# Review of a minibinder against a putative Tenacibaculum phosphothreonine lyase

A tyrosine on one of the target's loops stood out at this site, with a phenylalanine, a valine and a leucine of the starting binder gathered around it. The target was a putative phosphothreonine lyase domain-containing protein from Tenacibaculum, possibly a single domain of it, and the binder had 93 residues. All structures and shifts in binding were computed, and none was checked by experiment.

Target sequence: MSPDQKSPSKVNDDYWIYAFNEKDNYTLKRGNSGKWMIFEHISGIDAVWFTIRESVINGQLGNSAKVSTAKTNKNALDPDYKVICIYTANFDNKEDVERIEKNIRALGINHKLIYKLDKDIGKYESKGYKNLAATFSYSEAYFNVLKKLKENSFNKHVSLIEKDHHGKPLFKFIKLNLNDTELNIEKRKLIRLGFQIKHQEKLNNNCFYFSE

Starting binder: SERKLSYDEIEAQLKSEFPDVDDSFFVLLLFASNDFFLEFFGKLVGPIKADEMRNLLSEVDFDNMTESQLRRFIRELAHILYISDDDFDYAPR

Folding the sequences together gives this model.
Amino acid sequence: MSPDQKSPSKVNDDYWIYAFNEKDNYTLKRGNSGKWMIFEHISGIDAVWFTIRESVINGQLGNSAKVSTAKTNKNALDPDYKVICIYTANFDNKEDVERIEKNIRALGINHKLIYKLDKDIGKYESKGYKNLAATFSYSEAYFNVLKKLKENSFNKHVSLIEKDHHGKPLFKFIKLNLNDTELNIEKRKLIRLGFQIKHQEKLNNNCFYFSE
Amino acid sequence: SERKLSYDEIEAQLKSEFPDVDDSFFVLLLFASNDFFLEFFGKLVGPIKADEMRNLLSEVDFDNMTESQLRRFIRELAHILYISDDDFDYAPR
Repeated sequence: MSPDQKSPSKVNDDYWIYAFNEKDNYTLKRGNSGKWMIFEHISGIDAVWFTIRESVINGQLGNSAKVSTAKTNKNALDPDYKVICIYTANFDNKEDVERIEKNIRALGINHKLIYKLDKDIGKYESKGYKNLAATFSYSEAYFNVLKKLKENSFNKHVSLIEKDHHGKPLFKFIKLNLNDTELNIEKRKLIRLGFQIKHQEKLNNNCFYFSE
Repeated sequence: SERKLSYDEIEAQLKSEFPDVDDSFFVLLLFASNDFFLEFFGKLVGPIKADEMRNLLSEVDFDNMTESQLRRFIRELAHILYISDDDFDYAPR
């Protein structure tokens, strides 16, 4: 982690700053997360955040925390008050929830602590990833092209760039250290898969563009 | 060690860590341009999570990713996917 810490009161390009437990390789699982919340005026938020951040990093609280920033946010009722969320992995594990509360207090933080469940606001999650296919009907054609490229070992050497003038996806091939013969072999493989070679990058990167 | 992961290794670990996420999500994440992926993602989740994802992807280079970088990416991605993005105020029940 960088030794430079972001001060929430000075950040305007992110809505949230996060801290993670650095003492183990945890990964958040979908489940019963909840959080202790601390509200503080923007003039005092940095000091409280740095205290919490340090404790999370050192494994002395839960596995993560976040703080709101100076970024303008229409979802905040009072733009001068910021929030720290200190996560608990499972709100049903009351011993752990209470342990984290006690450890916040042991840091000398005397703010009102409000406990909030992620499940209580789960309506924001209902839009989630279950609707991928329905949202993605046009992009399914792009998805099938990307999978076709992966199946033929092009995945490390191809990027989707944009759509051309006619709405067709445009891809860029790049593979370093090819001579002209080797580059032409790659072009012929793509032609055999049904792609059209568009133009070649003039630089030394052995690049060319192609489409369906 | 500075071993760079292959895209197959990255995809396999992502699928293992996020079994509830459709395979097409990871194909787009790894192989589409960031702008295309973020337009898709923003339609699914909304502007706050789309912005968090944009910032995460700006710090990531899948072509040169080590296992430790992938584990950090997975940790940050899990928070984008599984935690509410609307905790700016206490919401009454």

Design 1. With H79→I + S84→D present, the binder's hold was predicted to loosen greatly. On helix 5, binder H79 had rested against target Y18, F20 and L28 and hydrogen-bonded to S64, while the backbone of binder S84 had bonded to target K66. Isoleucine offers neither a ring nor a side-chain hydrogen bond, but either replacement could have caused the loss.

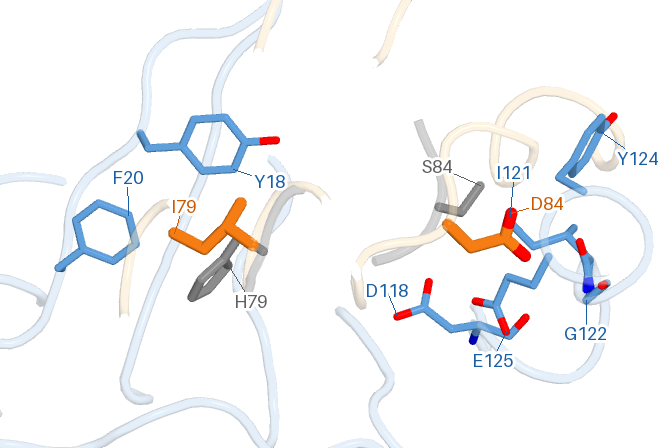
H79→I + S84→D laid onto the earlier pose, with old side chains gray, new ones orange, and target residues including Y18, F20 and D118 blue. In every panel, a dashed line is a polar contact in that particular model; the text follows the consensus of the predictions, so the two can differ.

Design 2. Y7→H + D87→G: a far worse predicted binder. Binder Y7 had only grazed the target, whereas loop residue D87 had formed salt bridges with target K35, K66 and K116. Taking the carboxylate out of that lysine cluster was the likelier cause, though it was not tested alone.

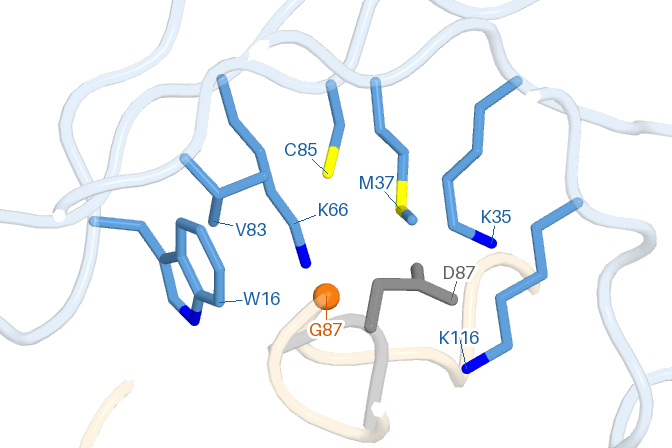
D87→G beside target W16, K35, K66 and K116.

Design 3. When F36→S + F40→H went into helix 3, computed affinity held, and neither was kept. Binder S36 exchanged packing against target L160 for a hydrogen bond to its backbone. Binder H40 retained target F136 but lost L132. The new bond may have offset the lost packing.

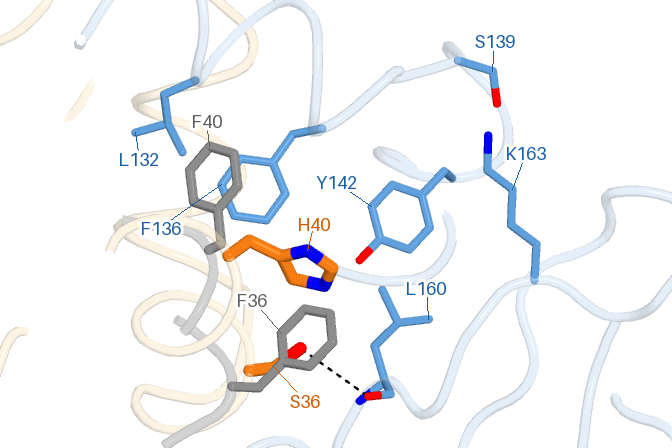
F36→S + F40→H near target L132, F136 and L160.

Design 4. Following R75→V, the binder was expected to bind much less tightly. From helix 5, the arginine had lain against target F20 and Y26, bonded to the N21 backbone and paired with E22. No reliable pose emerged, but a short, uncharged valine probably could not replace those contacts.

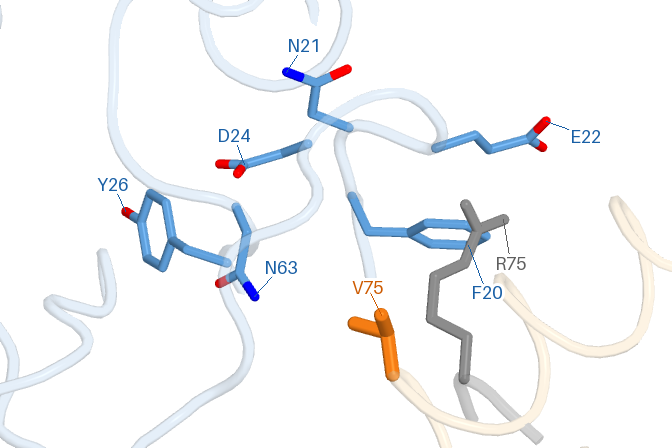
R75→V with target F20, N21, E22 and Y26.

Design 5. The Y82→R variant was modelled as far less able to bind. The helix 5 tyrosine had leaned on target K29 and R30. An aromatic ring suits such long basic side chains, which may have repelled an arginine.

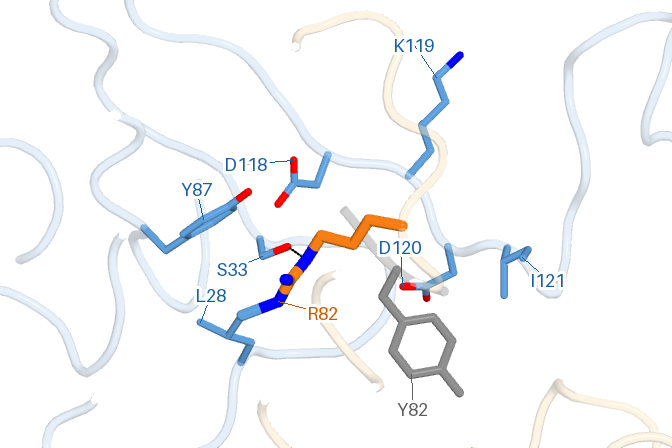
Y82→R near target L28, Y87 and D118.

Design 6. F31→Y + L81→W seemed to diminish predicted affinity. Binder F31, on helix 2, had touched target L146 and K150, and binder L81, on helix 5, had met target Y129. Added polarity or bulk may have disturbed either patch.

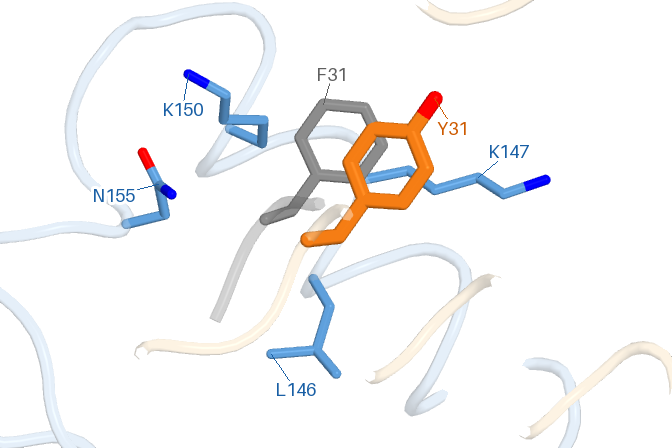
F31→Y beside target L146, K147 and K150.

Design 7. With D51→W in helix 4, the modelled hold loosened. The aspartate had touched target Y15 and formed a salt bridge with K71, despite lying near the like charge of D14. Losing the bridge or adding a large ring apparently outweighed any relief from repulsion.

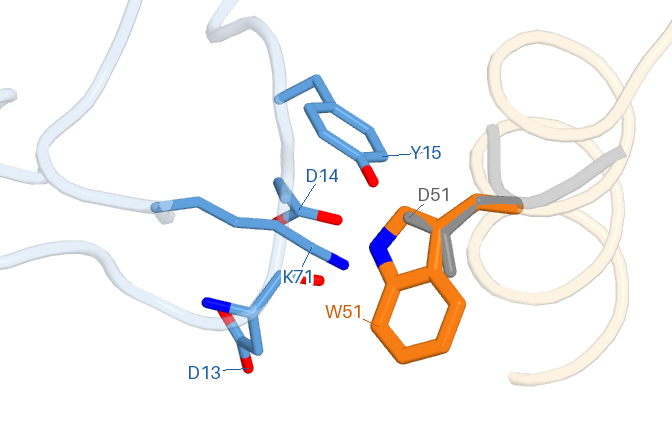
D51→W laid onto the earlier pose, near target D14, Y15 and K71.

Design 8. E52→K + R93→P: a much poorer binder by computation. Binder E52, on helix 4, had packed against target Y18 and hydrogen-bonded to it, while the binder's terminal R93 had no lasting contact. Suspicion therefore fell on the charge reversal, although the two were not separated.

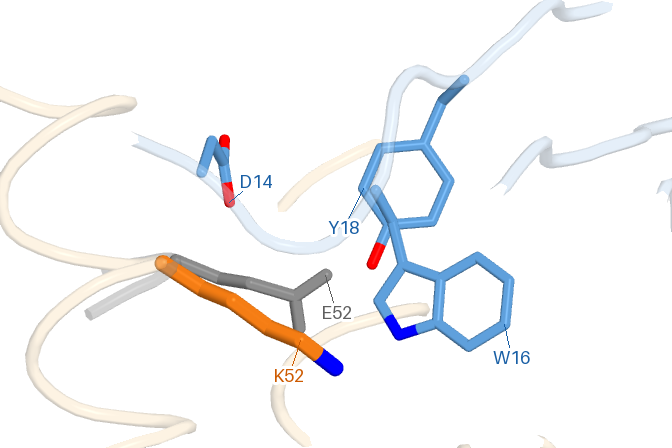
E52→K with target D14, W16 and Y18.

Design 9. When I48→L + R72→K were introduced, predicted affinity fell. Binder I48, on helix 4, had met target Y15, and binder R72, on helix 5, had touched target M1 and paired with E22. Both replacements were conservative, and without a dependable pose the contacts did not explain the drop.

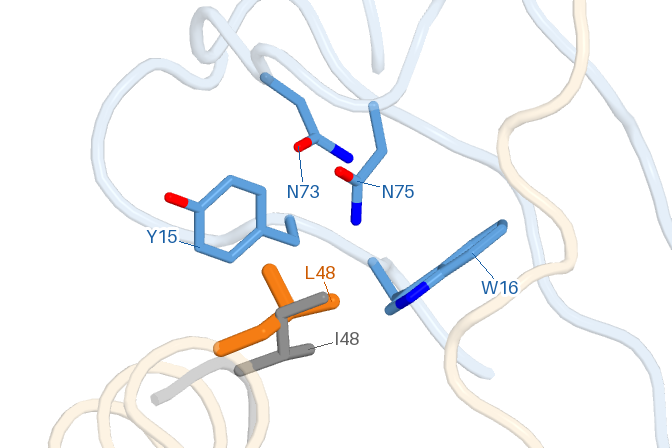
I48→L near target Y15, W16, N73 and N75.

Design 10. Following F36→D + S84→P, the binder was predicted to bind more tightly, and this variant succeeded the start as the working design. Binder D36 touched target S159 and bonded to the L160 backbone. Binder P84 gave up a backbone bond to target K66 and settled against I121. Elsewhere, binder D22 gained bonds to the backbone of target N131 and L132. Proline may have steadied its loop, but neither replacement could be credited alone.

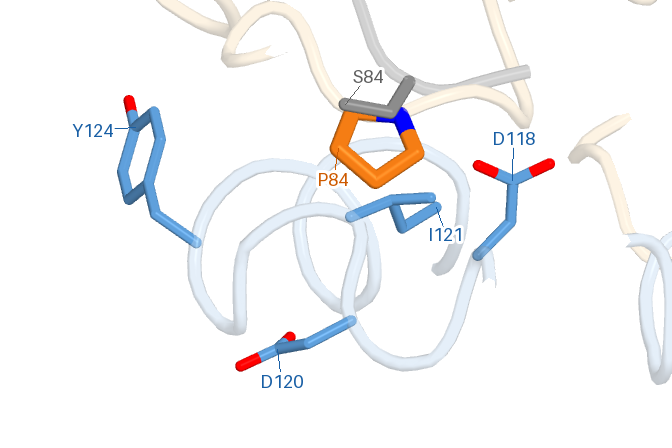
S84→P beside target D118, I121 and Y124.

Design 11. The E76→I variant was computed to be far better able to bind, and was carried forward. In the working design, this helix 5 glutamate had lain against target Y18 and F20, and isoleucine kept both partners. A nonpolar side chain probably suited those rings better and avoided the cost of partly burying a charge.

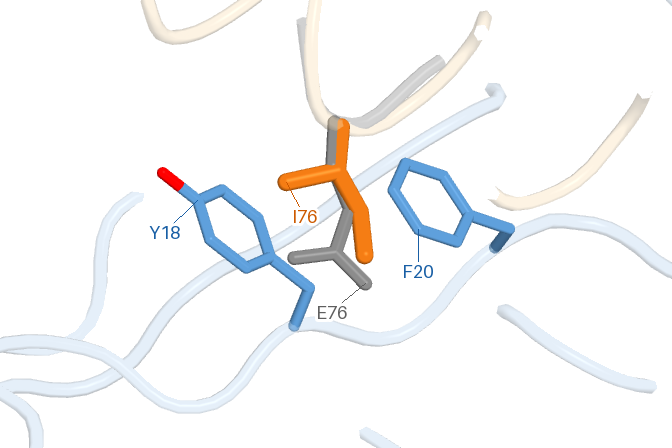
E76→I with target Y18 and F20.

Design 12. S24→E seemed to leave predicted affinity intact, and was not adopted. On helix 2, the glutamate kept serine's contact with target F143 and added A133, while binder D22 stopped packing against target L132.

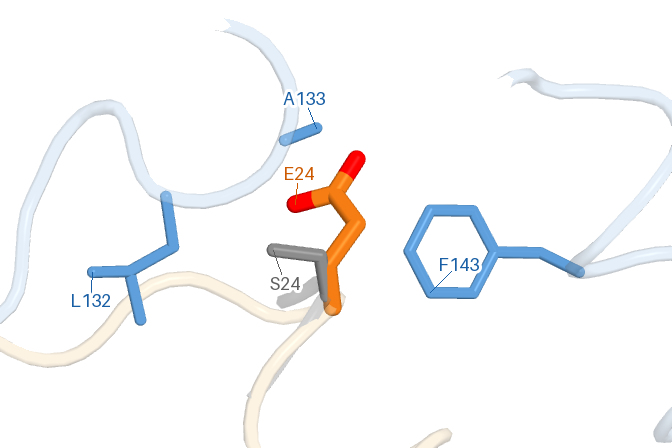
S24→E near target L132, A133 and F143.

Design 13. With K49→Q present, the modelled hold stayed about the same, so lysine was retained. This helix 4 position lost its salt bridge to target E125 and merely brushed Y124 and Y129, suggesting that the bridge had contributed little.

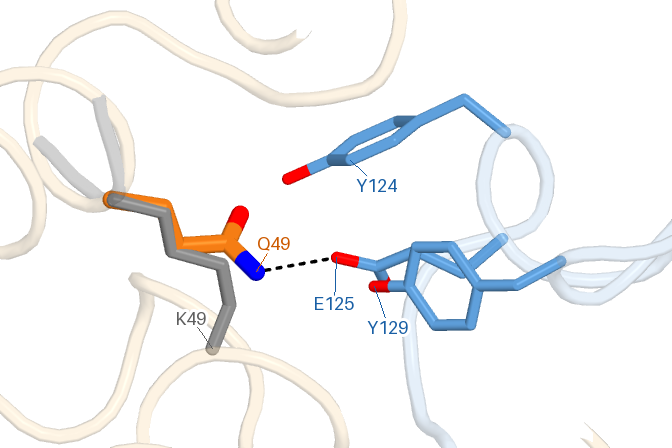
K49→Q beside target Y124, E125 and Y129.

Design 14. I74→M + I83→T: a better predicted binder, and the new working design. In the loop after helix 5, binder T83 preserved isoleucine's contacts with target L28, Y87 and D118 and added a hydrogen bond to K66, which lost its salt bridge to binder D87. Binder M74 largely withdrew from target T27, and binder E17 gained a bond to that residue. Threonine's hydroxyl plausibly suited its partly polar surroundings, though either replacement may have produced the gain.

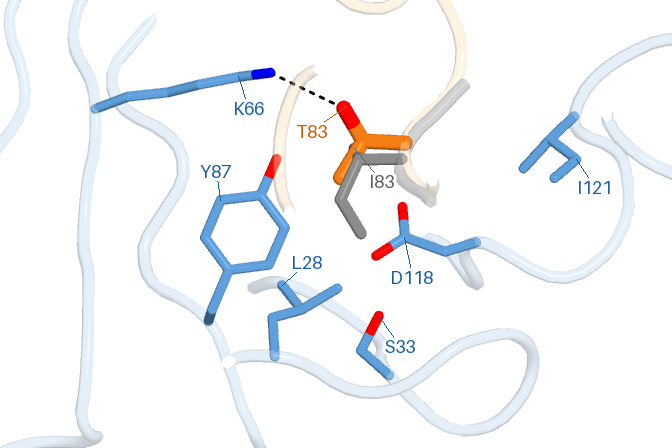
I83→T with target L28, K66, Y87 and D118.

Design 15. When S24→V went in, computed affinity held, and serine stayed. Valine reached target L132 and A133 as well as F143. As with glutamate, extra contact here brought no evident benefit.

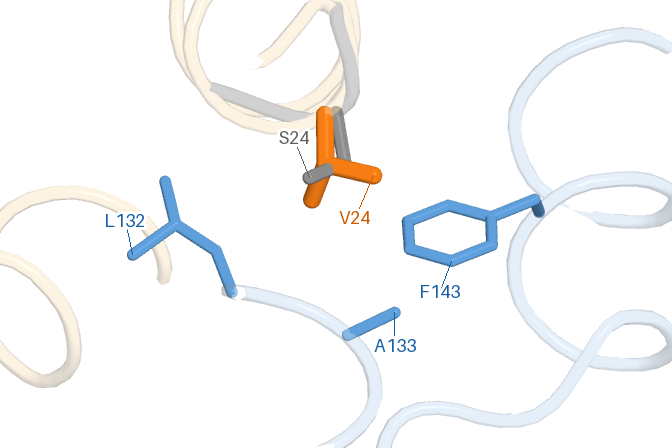
S24→V near target L132, A133 and F143.

The best overall was design 14, which carried F36→D + I74→M + E76→I + I83→T + S84→P. It was predicted to bind far better than the start, with a confidently modelled interface.

Final binder: SERKLSYDEIEAQLKSEFPDVDDSFFVLLLFASNDDFLEFFGKLVGPIKADEMRNLLSEVDFDNMTESQLRRFMRILAHILYTPDDDFDYAPR

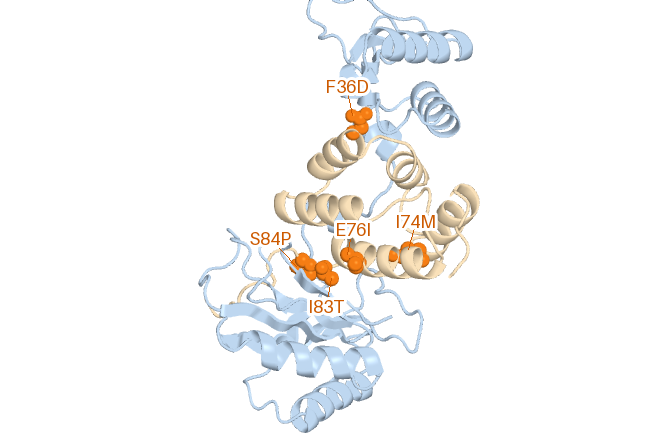
The final complex, with the target pale blue, the binder pale orange and side chains differing from the start as orange spheres.

The predictions favored a binder anchored by helix 5 and the following loop. On the helix, they preferred nonpolar I76 against target Y18 and F20, long, hydrogen-bonding R75 near target N21, and aromatic Y82 against target K29 and R30. Paired replacements gave less direct support to binder H79, to acids at binder 52 and 87, and to the combinations D36 with P84 and M74 with T83. Binder positions 24 and 49 tolerated the alternatives tried. The predictions argued against shortening binder R75 to valine, making position 82 basic, or trading the acid at 51 for a bulky ring.